Nanobody variants against a cyclic-phosphate processing Receiver domain-containing protein

The target is a cyclic-phosphate processing Receiver domain-containing protein from Burkholderiaceae.

Target sequence: MQYRLFIDDLRDPASPDWVVARNSAAAIELLETQGCPVEISFDHDLGGADTAIPVVRRLIDLDLDAGGTFIPDDFHFTVHSANPVGRENILELLSRYLVFRVEQPGA

Starting nanobody, numbered sequentially along the chain: QLQLVESGGGLVQAGGSMRLSCAASGTVDFDWSGWHRQAPGKQRELVAKIRGGTPSYDDSVKGRFTISRDNTKNTVYLQMNSLKVEDTAVYYCAALKITYSFQAYWGQGTQVTVSS

Here is the predicted structure of the unmutated complex.
Amino acid sequence: MQYRLFIDDLRDPASPDWVVARNSAAAIELLETQGCPVEISFDHDLGGADTAIPVVRRLIDLDLDAGGTFIPDDFHFTVHSANPVGRENILELLSRYLVFRVEQPGA
Amino acid sequence: QLQLVESGGGLVQAGGSMRLSCAASGTVDFDWSGWHRQAPGKQRELVAKIRGGTPSYDDSVKGRFTISRDNTKNTVYLQMNSLKVEDTAVYYCAALKITYSFQAYWGQGTQVTVSS
């Protein structure tokens, strides 16, 4: 099933076309049961001590376990968080992983 | 600076065995370690990985290849048995450390050539 995932504890997406996850556990459940969405829009802070970082980690773990085939080649993501540190952490972690998938090994 | 160094490649007859080693230059608990290969004219493919002590294999090598880790030597091995000509490739080890940042390490590759 192709879907777009909006991760935010409070806000709704601008369009009804998004599946919404209100916490990291719900987002991880969707990844594990429905596969990788074609697009994710991340908030970082998800209430209390909860963040989207575990979701990014699980996404990478699923892709590593599948030999680089869980995340489709046309996957893209955005970060809609107002927290600049949280935004940068998500961007760095997921973007660097996606680069790892396509880079040639060694020098 | 941490490096991965592969060794053990070379020329082997079909049906033979070979063990590849991937030694880390420092002590790091990797979240993931794996062996990839790239045959001439083909895309790189993951052949084996080990994660939390649990190995996993591509179907093309299952039952013939074994990945393992020696915790005392910071070394990951790929034991390759019943080698076939189609196993000919450059083999690369890779390892990942994932914290708040992403760290990926690749070896330079070791050639494995299986002759008929």
């Amino acid at each position: 099933m192709q879907y777009r995932l909006f991760i935010d504890d409070l806000r709704d997406p601008a369009s009804p076309d998004w599946v919404v996850a209100r916490n990291s556990a719900a987002a991880i459940e969707l990844l594990e049961t429905q596969g990788c969405p074609v697009e994710i829009s991340f908030d970082h802070d998800l209430g209390g001590a909860d963040t989207a970082i575990p979701v990014v980690r699980r996404l990478i773990d699923l892709d590593l376990d599948a030999g680089g085939t869980f995340i489709p080649d046309d996957f893209h993501f955005t970060v809609h968080s107002a927290n600049p540190v949280g935004r940068e952490n998500i961007l760095e972690l997921l973007s660097r992983y996606l680069v790892f998938r396509v880079e040639q090994p060694g020098a | 600076q941490l490096q991965l160094v592969e060794s053990g490649g070379g020329l082997v007859q079909a049906g033979g065995s070979m063990r590849l080693s991937c030694a880390a230059s420092g002590t790091v608990d990797f979240d993931w370690s794996g062996w990839h290969r790239q045959a001439p004219g083909k895309q790189r493919e993951l052949v084996a990985k080990i994660r939390g002590g649990t190995p996993s294999y591509d179907d093309s090598v299952k039952g013939r290849f074994t990945i393992s880790r020696d915790n005392t030597k910071n070394t990951v091995y790929l034991q390759m048995n019943s080698l076939k000509v189609e196993d000919t490739a450059v083999y690369y080890c890779a390892a990942l450390k994932i914290t708040y940042s992403f760290q990926a390490y690749w070896g330079q590759g070791t050639q494995v050539t299986v002759s008929s």

All structures and outcomes here are computational predictions, and none has been confirmed by experiment.

Round 1. With R51H in CDR2 of the binder, predicted affinity rises. Arg51 forms salt bridges with target Asp61 and Asp65, whereas His51 rests against Asp61 and Leu64 and hydrogen-bonds to Asp65. Binder Lys49 also gains hydrogen bonds to the target backbone at Leu64 and Asp65, suggesting that the compact ring lets CDR2 settle against this helix. The variant becomes the working design.

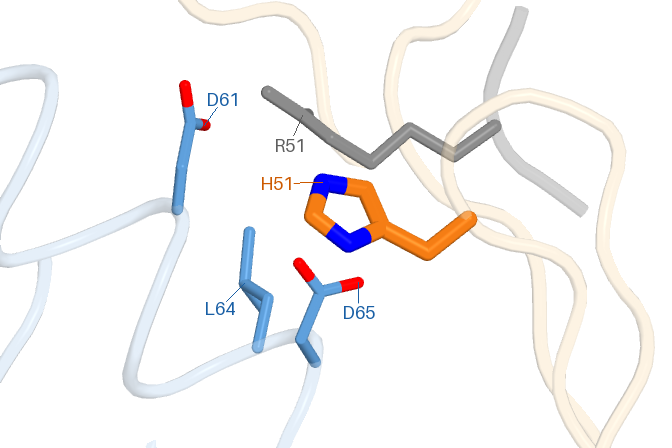
R51H beside target Asp61, Leu64 and Asp65, with the old side chain in gray, the new one in orange and target residues in blue. Only one of the repeated predictions is pictured each time, with dashes for its possible hydrogen bonds; only those that persist from model to model count as bonds in the text.

Round 2. Combining W32L in CDR1 with F102L in CDR3 gives a far poorer predicted binder. In the working design, Trp32 lies against target Leu64, and Phe102 against target Arg96, Tyr97 and Phe100. The variant cannot be placed reliably. Lost aromatic surface may be responsible, but neither mutation can be blamed alone.

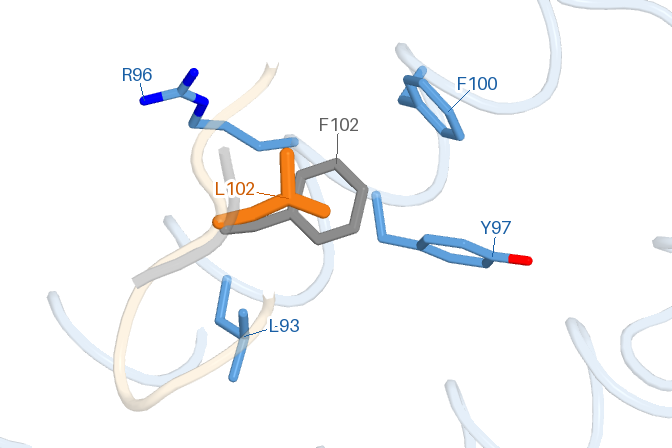
F102L with target Leu93, Arg96, Tyr97 and Phe100.

Round 3. The F102K variant is predicted to bind far more weakly, and its position on the target is uncertain. Lysine replaces the ring that meets target Tyr97 and Phe100, and burying a charge against these aromatic residues is probably costly.

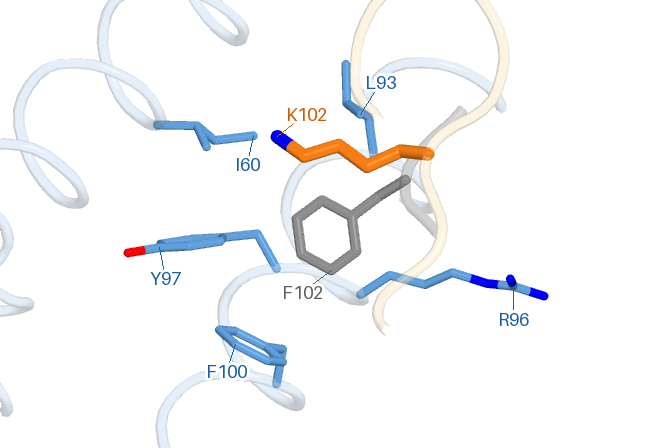
F102K laid onto the working design's pose, with target Ile60, Leu93, Arg96, Tyr97 and Phe100.

Round 4. When H51A and F102R are made together, predicted affinity falls sharply, and no dependable complex emerges. Alanine cannot supply the histidine's hydrogen bond to target Asp65, while arginine would bring a like charge close to target Arg96. Either could contribute.

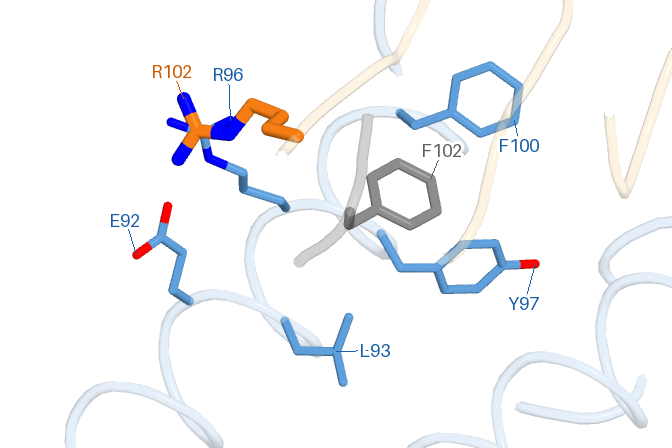
F102R overlaid on the working design's pose, near target Glu92, Leu93, Arg96, Tyr97 and Phe100.

Round 5. L96I and S101F, both in CDR3, leave predicted affinity about the same. Ile96 meets target Leu64 and Phe100 as leucine does, and Phe101, like serine, only grazes target Leu93, so its ring apparently finds little to cover. Binder Arg44 loses contact with target Gln104. Neither mutation is kept.

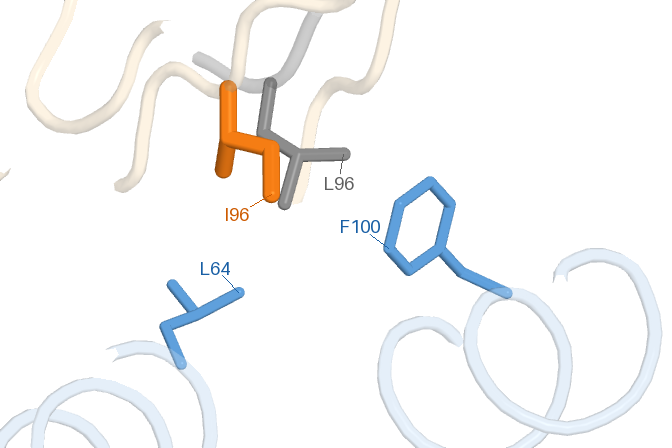
L96I with target Leu64 and Phe100.

Round 6. With W32E, the nanobody is predicted to bind much worse and has no well-defined placement. Tryptophan offers target Leu64 a broad nonpolar face, which a smaller, charged glutamate presumably cannot replace. This single mutation shows that position 32 matters on its own.

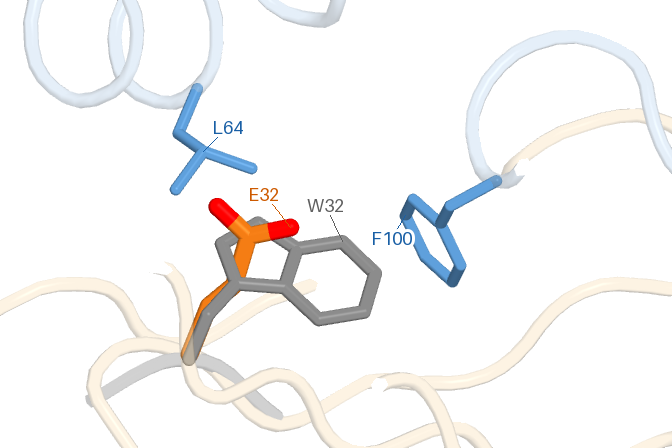
W32E superimposed on the working design's pose, beside target Leu64 and Phe100.

Round 7. K49L in CDR2 makes little difference to predicted affinity. The lysine's hydrogen bonds to the target backbone give way to a marginal contact with Leu64, while binder Ala94 gains contact with target Phe100. Those bonds appear dispensable, or their loss is offset. The working design retains Lys49.

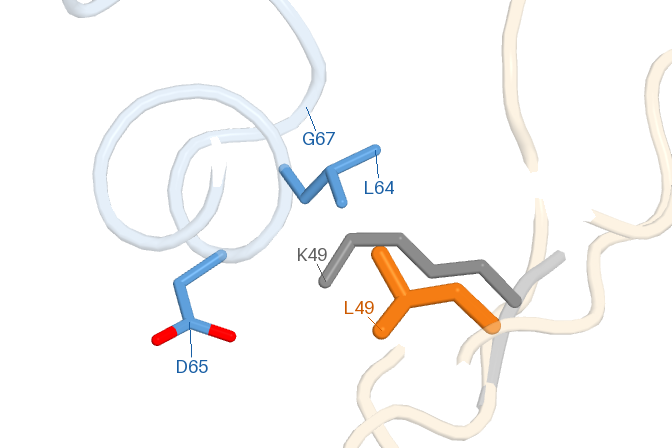
K49L near target Leu64, Asp65 and Gly67.

Round 8. F102E produces a much poorer predicted binder, with no trustworthy bound arrangement. Glutamate might seem a partner for target Arg96, but it removes the ring that also covers Tyr97 and Phe100. Since both signs of charge fare badly, this site seems to need nonpolar packing.

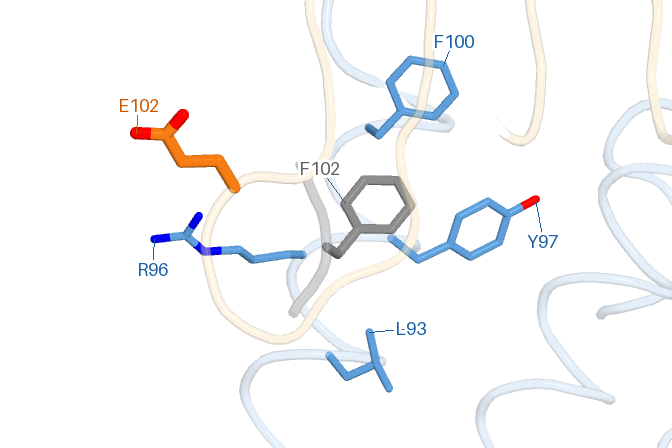
F102E laid onto the working design's pose, with target Leu93, Arg96, Tyr97 and Phe100.

Round 9. After F102Y, predicted affinity falls steeply. Tyrosine adds only a hydroxyl to the ring lying against target Arg96, Tyr97 and Phe100, yet the complex is no longer modelled with confidence. The site may lack the room or a hydrogen-bonding partner for that polar tip.

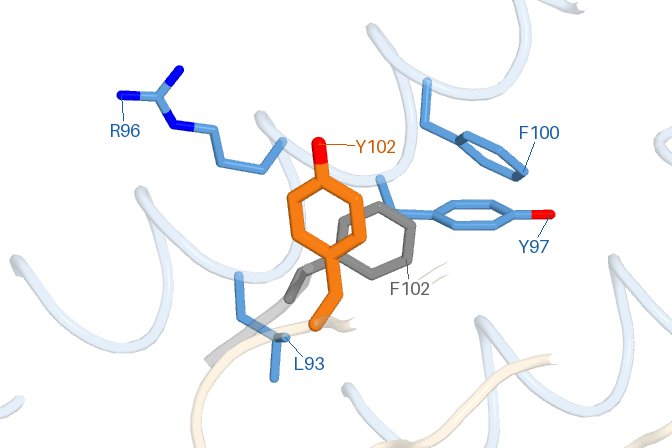
F102Y among target Leu93, Arg96, Tyr97 and Phe100.

Round 10. A variant carrying K49D and L96Y is predicted to bind far more weakly, and its docking is unresolved. Aspartate would put negative charge near target Asp65, and tyrosine may crowd the space that leucine fills beside target Leu64 and Phe100. The two effects cannot be separated.

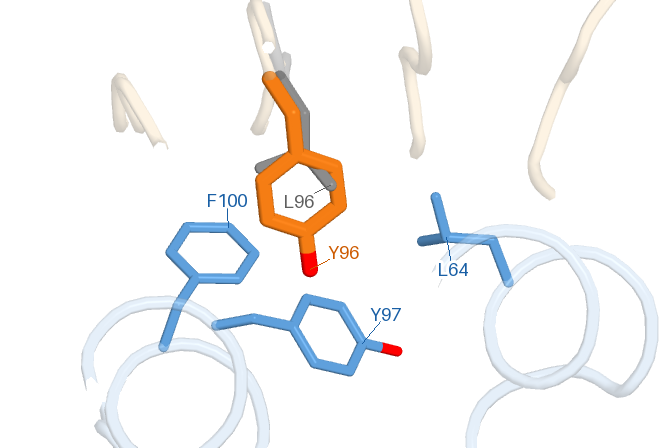
L96Y with target Leu64, Tyr97 and Phe100.

Round 11. G52R in CDR2, together with F102I, yields a better predicted binder. Gly52 has no steady partner, whereas Arg52 forms a salt bridge with target Asp61. Ile102 keeps target Arg96 and Tyr97 but exchanges Phe100 for Leu93. Elsewhere, binder Ala94 and Leu96 gain contacts with target Phe100 and Tyr97 respectively, binder Arg44 trades target Gln104 for a hydrogen bond to the Arg101 backbone, and binder Ile98 releases target Arg57. The gain may come from the charge pair, the repacking or both, and both mutations enter the working design.

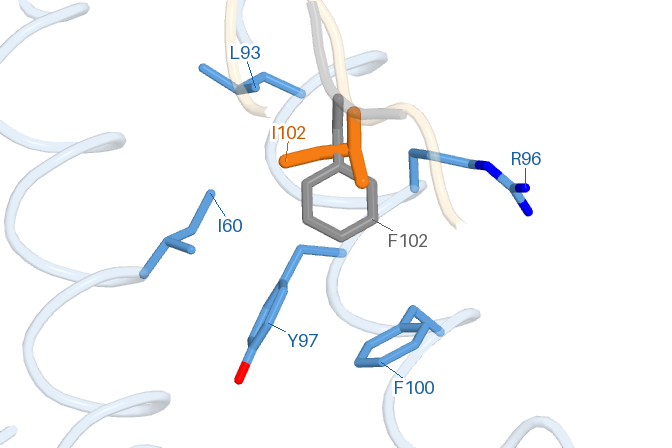
F102I with target Ile60, Leu93, Arg96, Tyr97 and Phe100.

Round 12. With S101P, predicted affinity is essentially unchanged. Proline gives up the serine's hydrogen bond to target Glu92. Among other shifts, binder Lys49 forms a salt bridge with target Asp65 and binder Ile98 regains its backbone hydrogen bond to target Arg57, while binder Trp32 leaves target Phe100. These changes may cancel out, and Ser101 stays.

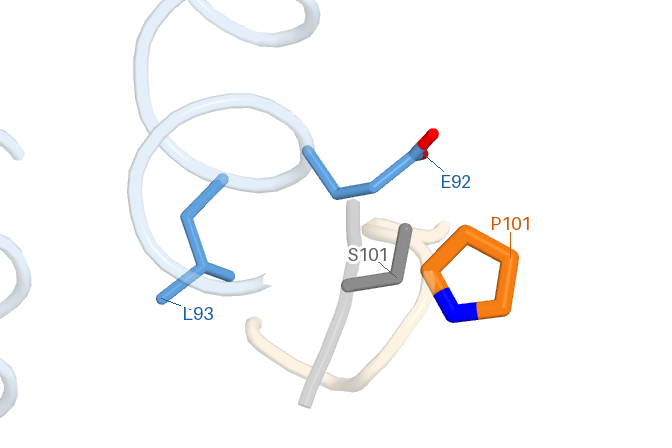
S101P beside target Glu92 and Leu93.

Round 13. The I102Y variant is predicted to bind far worse. Isoleucine fits against target Leu93, Arg96 and Tyr97, but tyrosine leaves the nanobody without a reliable position. As in round 9, a rigid ring with a polar tip seems ill-suited here.

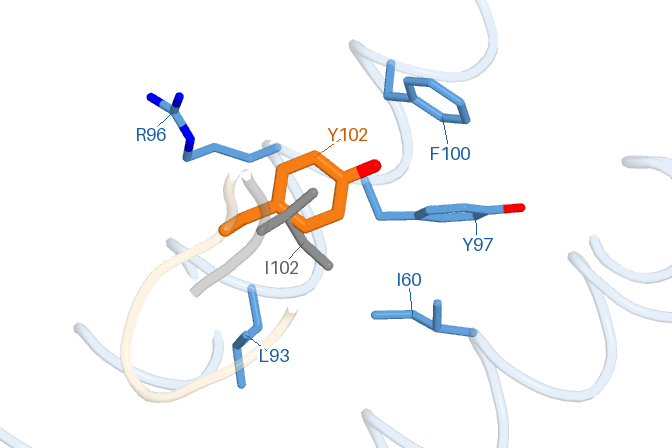
I102Y with target Ile60, Leu93, Arg96, Tyr97 and Phe100.

Round 14. Pairing T99I with S101T in CDR3 makes predicted affinity fall markedly. Residue 99 keeps its backbone hydrogen bond to target Arg57, while Thr101 loses the serine's bond to target Glu92 and only brushes that helix. Binder Arg44 shifts from the target's Arg101 backbone to Gln104. These modest changes do not explain so large a fall, especially as the Glu92 bond is lost harmlessly in round 12.

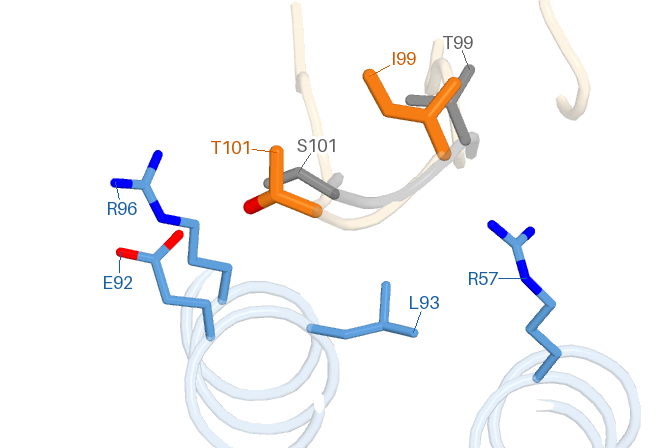
S101T and T99I with target Arg57, Glu92, Leu93 and Arg96.

Round 15. With Y100N and I102M in CDR3, the nanobody is predicted to bind more tightly. Binder residue 100 stays at the fringe of the interface as either tyrosine or asparagine. Met102 preserves the isoleucine's contacts, reaches target Ile60 and adds a backbone hydrogen bond to target Arg96. Its flexible, nonpolar chain may fill the site more completely, although its contribution is not isolated. Both mutations are carried forward.

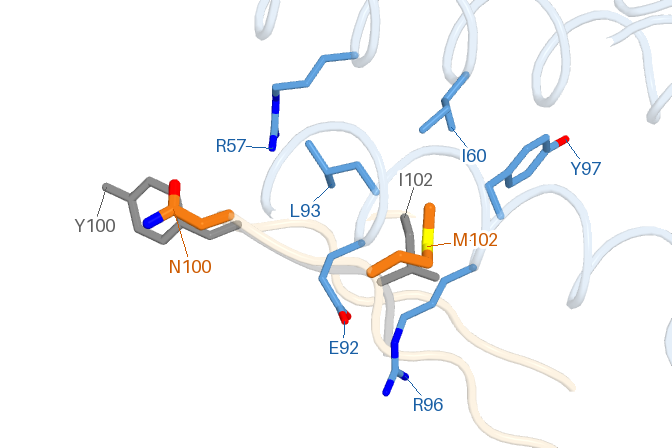
I102M and Y100N with target Arg57, Ile60, Glu92, Leu93, Arg96 and Tyr97.

Round 16. L96V gives a better predicted binder. Valine retains target Leu64 and Phe100 but no longer reaches Tyr97. Target Asp65 gains a hydrogen bond from binder Trp32, a salt bridge from Lys49 and packing from His51, while some other contacts lapse, including that of Trp32 with target Phe100. The shorter side chain may let CDR1 and CDR2 close around Asp65. Val96 joins the working design.

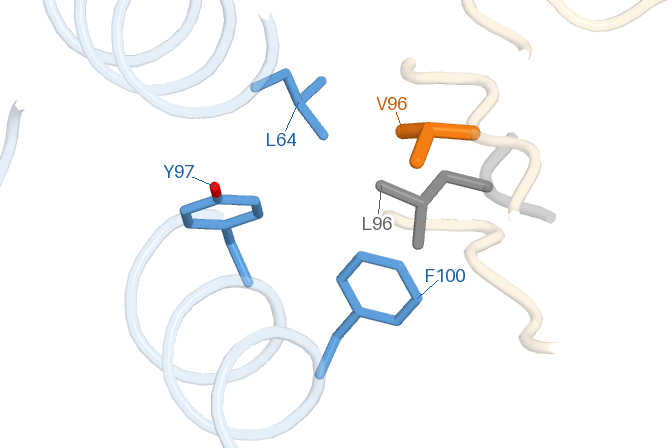
L96V with target Leu64, Tyr97 and Phe100.

Round 17. W32R, made alongside A104Y in CDR3, gives a variant predicted to bind much more weakly, with no credible placement. Arginine removes the indole that covers target Leu64 and bonds to Asp65, and tyrosine may be too large where alanine meets target Phe100. Their separate costs are unknown.

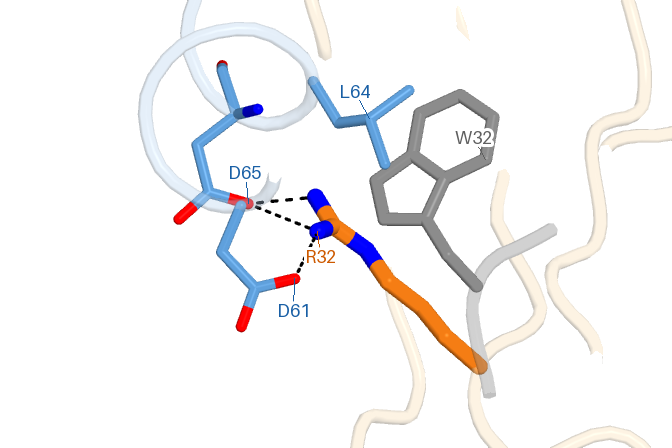
W32R near target Asp61, Leu64 and Asp65.

The best design overall is that of round 16, which carries R51H, G52R, L96V, Y100N and F102M relative to the start and is predicted to bind far better than it.

Final sequence: QLQLVESGGGLVQAGGSMRLSCAASGTVDFDWSGWHRQAPGKQRELVAKIHRGTPSYDDSVKGRFTISRDNTKNTVYLQMNSLKVEDTAVYYCAAVKITNSMQAYWGQGTQVTVSS

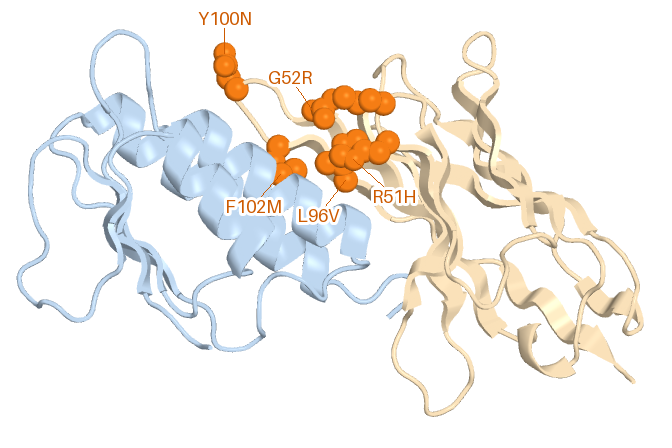
The final complex, with the target in pale blue, the binder in pale orange and side chains that differ from the start as orange spheres.

The predictions favor a binder that covers the target's nonpolar helical surface at Ile60, Leu64, Tyr97 and Phe100. Binder position 102 suits a hydrophobic side chain, with methionine in the best design and isoleucine or phenylalanine also accommodated. Position 96 favors a small aliphatic residue, valine over leucine, and position 32 favors tryptophan. Binder Ala104 and framework Trp106 complete the packing around target Phe100.

On the polar side, the favored arrangement places binder His51 and Arg52 at target Asp61, and binder Trp32, His51 and the more replaceable Lys49 at target Asp65, while the CDR3 backbone holds target Arg57. The predictions argue most clearly against charge or tyrosine at binder position 102 and glutamate at 32. Tyrosine at 96 or 104, aspartate at 49, and T99I with S101T also warrant caution, although that evidence comes only from paired mutations.